# Mutating a nanobody against the chaperone NapD

Target, NapD from Telmatospirillum: MSPKGPTSVRIGKFVEEEHRRWRDEGANLCGVLVLADPDRAQGVGAALAAMPGIEVHRIEDDGRLIVTIEDTDEEWAGQILTRLPTVEGVLATSLVYHHCE

Starting nanobody: QVQLVESGGGVVQAGGSLRLSCAASGSNFRILEMAWYRQAPGNVRRLVAAIIVGDGSTNYEDSVRGRFTISRDNAENTVSLQMNSLKPEDTAIYYCNVIYLYRGSRGLDLSWGQGTQVTVSS

Backbone model:
Amino acid sequence: MSPKGPTSVRIGKFVEEEHRRWRDEGANLCGVLVLADPDRAQGVGAALAAMPGIEVHRIEDDGRLIVTIEDTDEEWAGQILTRLPTVEGVLATSLVYHHCE
Amino acid sequence: QVQLVESGGGVVQAGGSLRLSCAASGSNFRILEMAWYRQAPGNVRRLVAAIIVGDGSTNYEDSVRGRFTISRDNAENTVSLQMNSLKPEDTAIYYCNVIYLYRGSRGLDLSWGQGTQVTVSS
């Protein structure tokens, strides 16, 4: 899975649009597919799991990681999502699920 | 866990077409993304095409763009891959993959099919 192109634009627009709602409406949960080099995926998983709001559900042999992101006291899930590409070893991210209560 | 049943593989001459199908079954699940991957002998499994259920956006490997089309039927939890203008380089085992939720937000997981062979002869 590669989130290049249309997926990358979609995440940016998603974050802009939903940031306004978060301030007014409540808790967010995002399901995210993260692509990493396969030989670095375990280290990426550990780094992601250390970030507040992130839970790692699967790490696949092909370098895909399946994670969820929730709001924290300090920032909403969309802000956390935009920081995932900055984690060393992350090649791409794709938003596959969003729920707001 | 979601079970996947693939069909449609086979042998075809170069320039031909095949349509792969994958049906997802199980209880209390919601599919978030459906995809096809392929693995040629001696190579790693790589993405061919994916479709996100929520907004229908698709992603394709560059080498298949314009020749392959991924589509889904939400009523039957089925994803298909229409493969046109097939080349010998498309020969591989093709795997269906889904990312899904169980009931509740913390049941995010994935499943793989057993794979279906596609062989394109020149």

The site lies mainly on NapD's strands, where hydrophobic Leu33, Ile66 and Tyr97 are joined by charged Arg58, Glu60 and Arg64. The nanobody meets it mostly through CDR3. Residues are numbered sequentially along each chain, without an antibody scheme, and all mutations are in the binder. Every structure here, and every verdict on whether binding rises, falls or holds, is computed rather than measured.

## 1. L108M

For binding to NapD, L108M is predicted to be inconsequential. Leu108 in CDR3 rests against the target's Ile66 and Thr68. The methionine variant cannot be placed reliably, so its contacts are unknown, and the starting design stays.

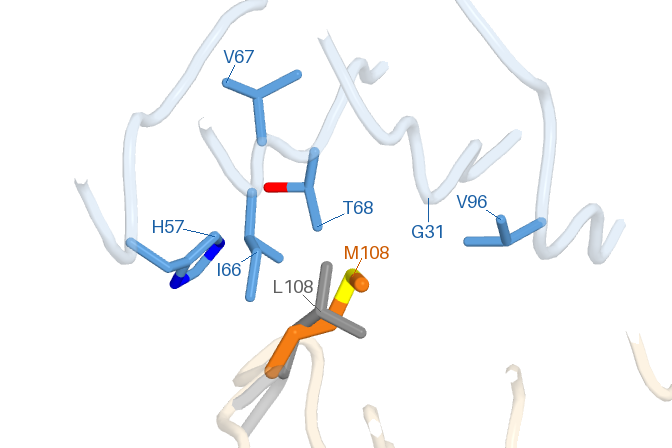
L108M near NapD's Ile66 and Thr68, with the old side chain gray, the new one orange and target residues blue. In every panel, a dashed line is a polar contact in that particular model; the text counts only contacts that most of the models share.

## 2. G107T and L108M

The complex bearing G107T and L108M is likely much tighter than with the running best. Met108 keeps leucine's partners, adds the target's Gly31 and His57, and makes a backbone hydrogen bond with His57. Thr107 only grazes His57, where glycine had no steady contact. Elsewhere, the binder's Arg30 and Ile52 gain contacts with NapD's Tyr97 and Val96, respectively.

Since methionine alone changed little, threonine may stiffen the loop and help seat it, though G107T is untested alone. Both mutations carry forward.

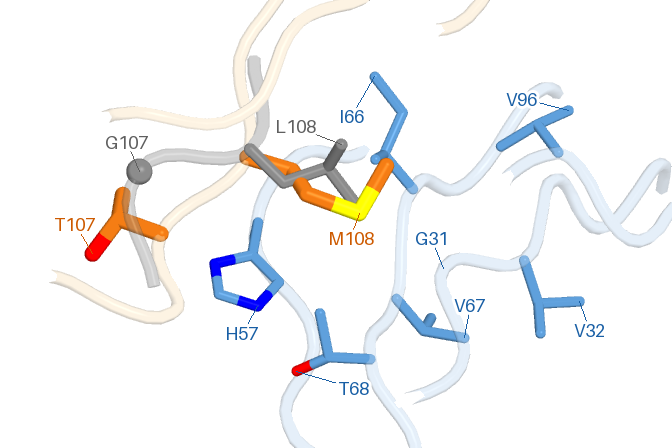
G107T and L108M beside NapD's Gly31, His57, Ile66 and Thr68.

## 3. L101F

With L101F, the binder may well bind far less avidly. Leu101 in CDR3 leans on the target's Tyr97; phenylalanine keeps that contact and also reaches the target's Leu29. The contacts don't explain the loss, and leucine stays.

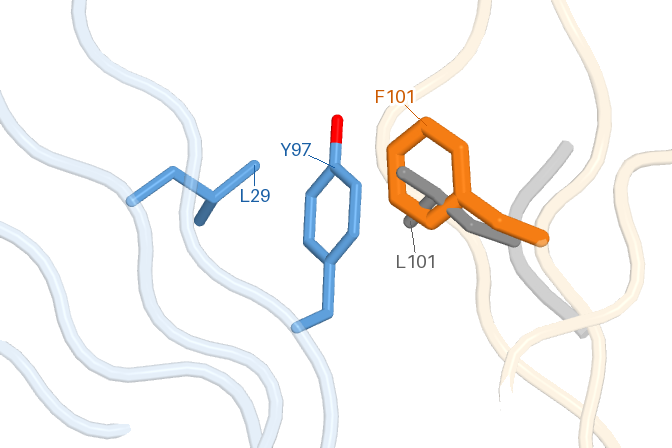
L101F beside NapD's Leu29 and Tyr97.

## 4. R30Y and L110Y

Together, R30Y and L110Y are predicted to be very harmful. Arg30 in CDR1 lies against the target's Tyr97, and Leu110 in CDR3 against its Arg58, Glu60 and Ile66. The variant has no dependable pose, and either tyrosine could be responsible. Neither is kept.

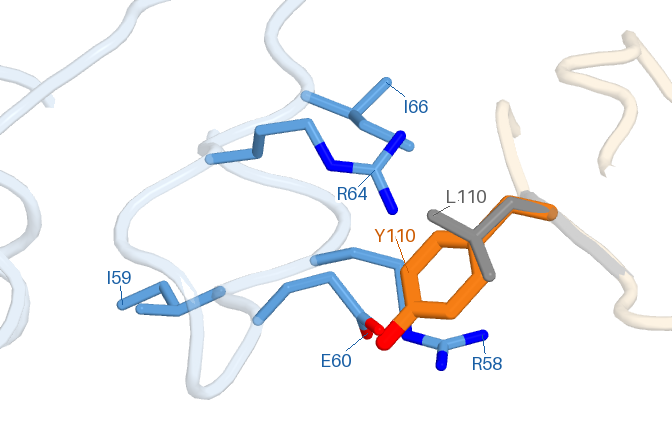
L110Y laid onto the earlier design's pose, near NapD's Arg58, Glu60 and Ile66.

## 5. G54R

The complex bearing G54R is likely much tighter than with the running best. Gly54 in CDR2 has no steady contact. Arginine lies along the target's Leu95, Val96 and Tyr97 and hydrogen-bonds to the Leu95 backbone. Its long stem and polar tip plausibly suit a strand offering both greasy side chains and an accessible backbone. G54R joins the running best.

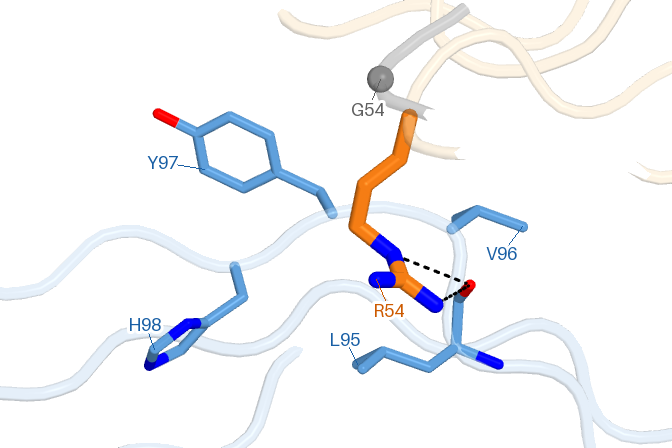
G54R beside NapD's Leu95, Val96 and Tyr97.

## 6. L101Y and T107I

With L101Y and T107I, the binder may well bind far less avidly. Tyr101 touches the target's Leu29 and Tyr97, as phenylalanine did, while Ile107 brushes His57 just as threonine does. The earlier result casts suspicion on the ring, but the effects cannot be separated. Both are dropped.

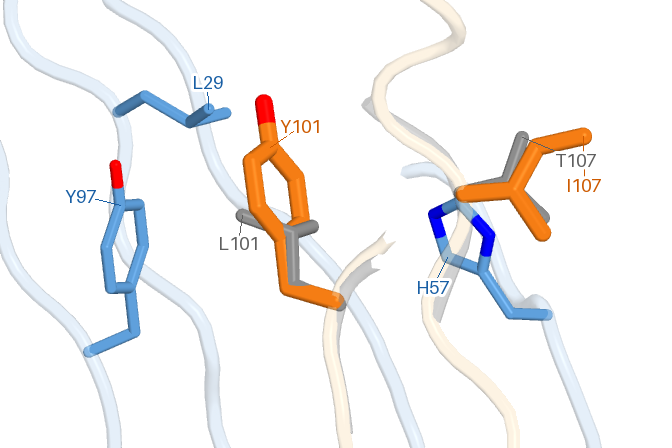
L101Y and T107I with NapD's Leu29, His57 and Tyr97.

## 7. M108Y

M108Y is predicted to harm binding severely. Met108 fits against the target's Gly31, His57, Ile66 and Thr68, whereas the tyrosine variant's placement is uncertain. A rigid ring may be unable to follow a surface that flexible methionine can, so methionine remains.

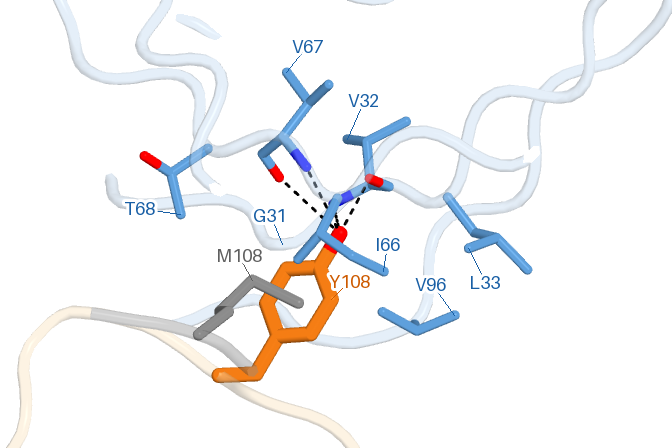
M108Y near NapD's Gly31, Ile66 and Thr68.

## 8. L32F and M108L

The complex bearing L32F and M108L is likely much looser than with the running best. The pair enlarges CDR1's Leu32, which touches the target's Val96 and Tyr97, and restores the original leucine at 108. With no trustworthy pose and two contact points altered, the cause is unresolved. Neither carries forward.

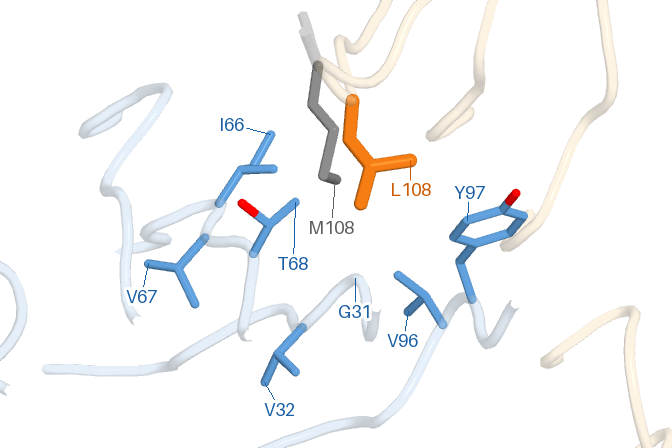
M108L near NapD's Gly31, Ile66 and Thr68.

## 9. L101Y and L110S

With L101Y and L110S, the binder may well hold NapD far less avidly. Tyr101 again reaches the target's Leu29 and Tyr97. Ser110 hydrogen-bonds to the target's Arg58 and Glu60 but gives up leucine's contact with Ile66, and the binder's Arg54 loses touch with Tyr97. Exposed hydrogen bonds may poorly repay lost packing, though the tyrosine could also be responsible. Both are discarded.

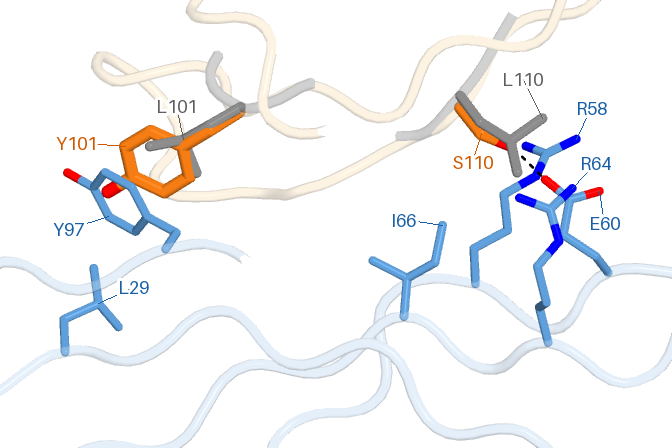
L101Y and L110S with NapD's Leu29, Arg58, Glu60, Ile66 and Tyr97.

## 10. R106W

R106W is predicted to be harmful to binding. Arg106 in CDR3 touches the target's Leu29, forms salt bridges with its Glu70 and Glu101, and makes a backbone hydrogen bond with His57. Tryptophan keeps Leu29 and adds the target's Tyr97 and His99, but loses those polar links. The acidic patch seems to reward charge over added packing, so arginine stays.

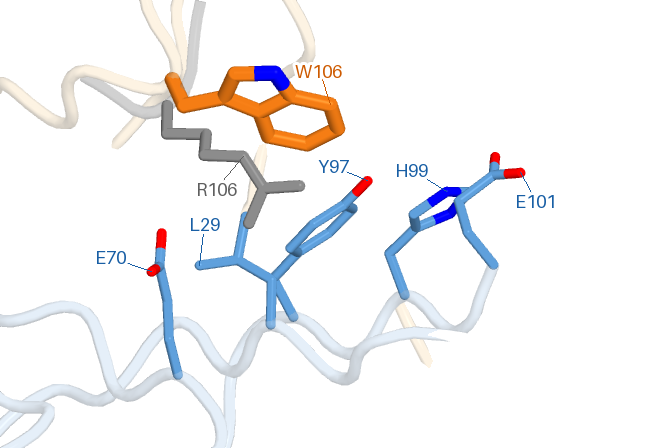
R106W among NapD's Leu29, Glu70, Tyr97, His99 and Glu101.

## 11. D109L and L110Y

The complex bearing D109L and L110Y is likely much looser than with the running best. Asp109 in CDR3 forms a salt bridge with the target's Arg58, which leucine cannot do, and tyrosine adds bulk next door. Either could matter, and the modelled pose is too doubtful to help. Neither is retained.

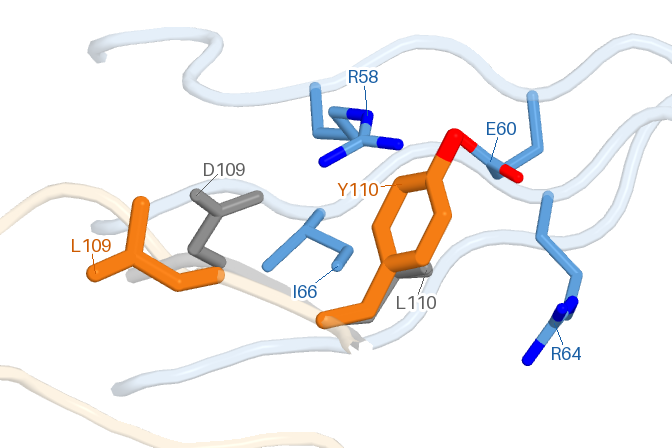
D109L and L110Y laid onto the earlier design's pose, near NapD's Arg58, Glu60 and Ile66.

## 12. D109Y and L110D

With D109Y and L110D, the binder may well bind far less avidly. No reliable pose emerges. The pair removes the charge facing the target's Arg58 and puts one where Leu110 meets Glu60 and Ile66, plausibly an unwelcoming spot for an acid. The running best stands.

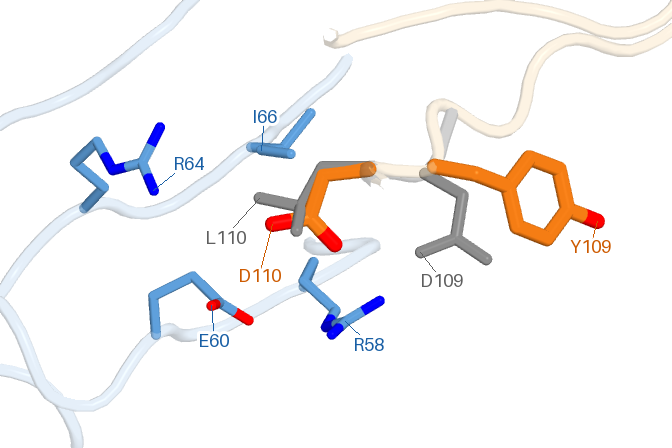
D109Y and L110D laid onto the earlier design's pose, near NapD's Arg58, Glu60 and Ile66.

## 13. L110Y

On its own, L110Y is predicted to be very harmful. Its placement is again uncertain, but the ring may be too large for leucine's space by the target's Arg58, Glu60 and Ile66. This mutation could account for the losses in candidates 4 and 11, leaving R30Y and D109L unjudged. Leucine stays.

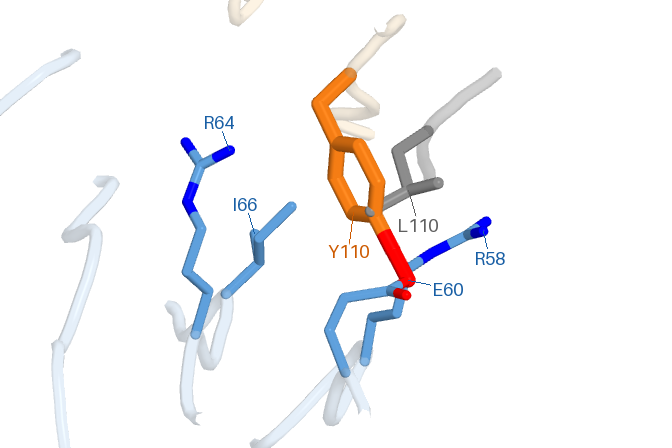
L110Y near NapD's Arg58, Glu60, Arg64 and Ile66.

## 14. M108K and L110S

The complex bearing M108K and L110S is likely much looser than with the running best. Both original side chains touch the target's Ile66, and swapping them for charged and polar ones presumably strips its hydrophobic cover. The variant has no credible pose to confirm this, and both mutations are dropped.

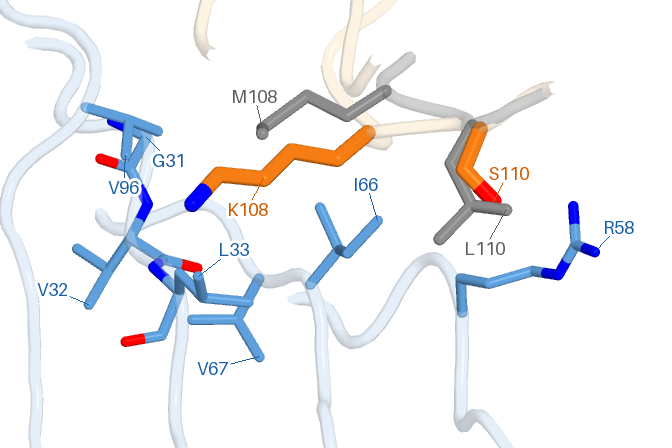
M108K and L110S laid onto the earlier design's pose, near NapD's Gly31, Arg58 and Ile66.

## 15. L101S

With L101S, the binder may well bind far less avidly. Serine loses leucine's contact with the target's Tyr97. The binder's Arg54 also loses its hydrogen bond to Leu95, and Met108 its hold on His57, suggesting that Leu101 steadies the wider interface. It stays, having fared better than both smaller and larger replacements.

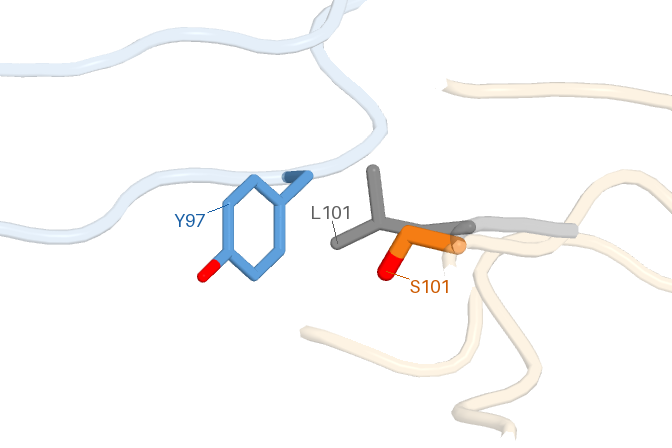
L101S beside NapD's Tyr97.

## 16. L32Y

L32Y is predicted to harm binding severely. Leu32 nestles against the target's Val96 and Tyr97, while the tyrosine variant cannot be positioned with confidence. Crowding by a ring would fit both this result and candidate 8. Leucine is kept.

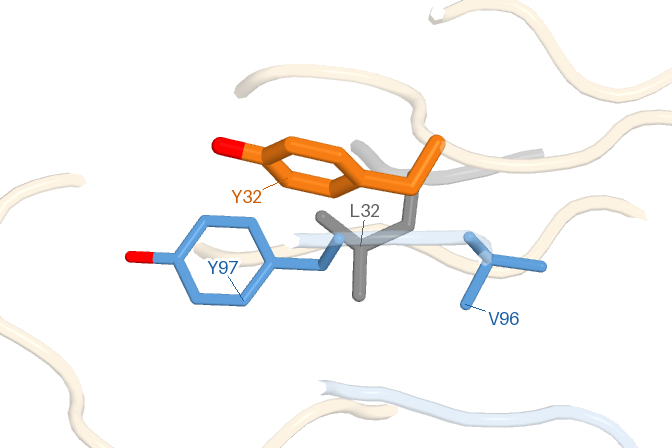
L32Y beside NapD's Val96 and Tyr97.

## 17. E33D and R106K

The complex bearing E33D and R106K is likely much looser than with the running best. Both preserve charge but shorten reach. CDR1's Glu33 only skims the target's Leu33, whereas Arg106 bridges to its Glu70 and Glu101, which lysine may manage less well. With no dependable pose or separate test, that remains a guess. Neither is adopted.

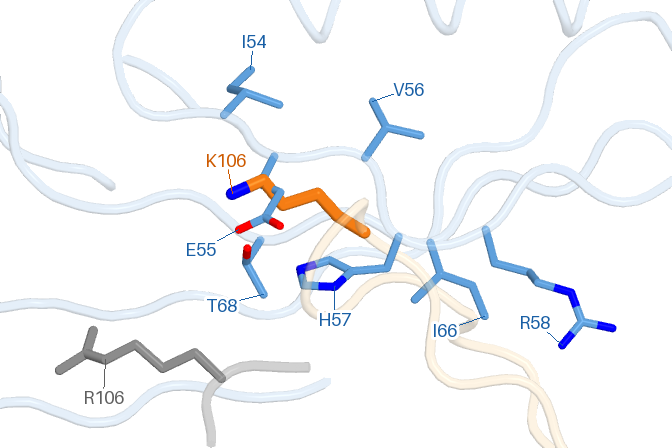
R106K laid onto the earlier design's pose, near NapD's Glu55, His57 and Arg58.

## 18. R54F

With R54F, the binder may well bind far less avidly. Phenylalanine still touches the target's Leu95 and Val96, but loses Tyr97 and the hydrogen bond to the Leu95 backbone. Hydrophobic bulk alone appears insufficient here, so arginine remains.

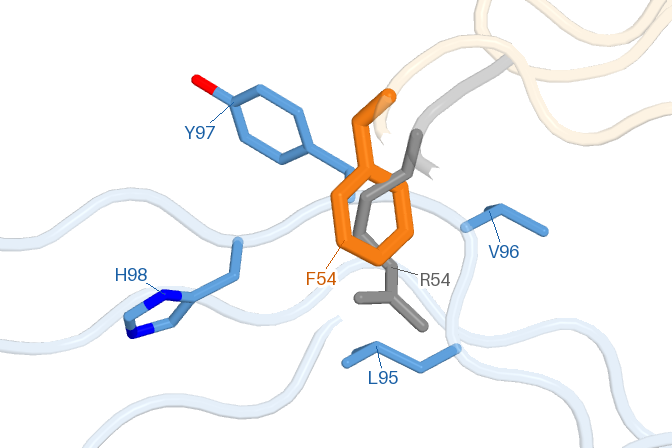
R54F beside NapD's Leu95, Val96 and Tyr97.

## What NapD wants from a binder

The best design is candidate 5, carrying G54R, G107T and L108M. It is predicted to bind far better than the start, with a confidently modelled interface.

Final sequence: QVQLVESGGGVVQAGGSLRLSCAASGSNFRILEMAWYRQAPGNVRRLVAAIIVRDGSTNYEDSVRGRFTISRDNAENTVSLQMNSLKPEDTAIYYCNVIYLYRGSRTMDLSWGQGTQVTVSS

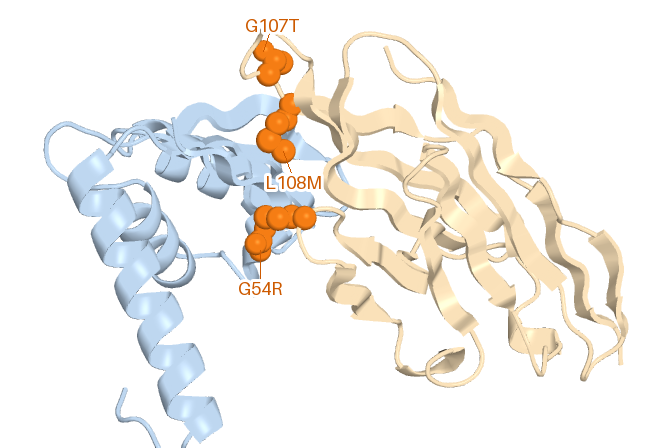
The final complex, with NapD pale blue, the binder pale orange and side chains that differ from the start as orange spheres.

The predictions favor aliphatic side chains on two patches. The binder's Leu32 and Leu101 meet NapD's Tyr97, while Met108, paired with Thr107, and Leu110 cover its Ile66.

Around these, they favor the binder's Arg54 reaching NapD's Leu95 backbone and Arg106 facing its acidic patch. Asp109 pairs with the target's Arg58, though it was never changed alone. The binder's Ile99 also covers Ile66, and its Tyr37 and Asn97 hydrogen-bond to Arg64, but none of them was varied.

The predictions argue against aromatic rings at binder positions 32, 54, 101, 106, 108 and 110, against shrinking Leu101 to serine and, less conclusively, against polar replacements at 108 and 110.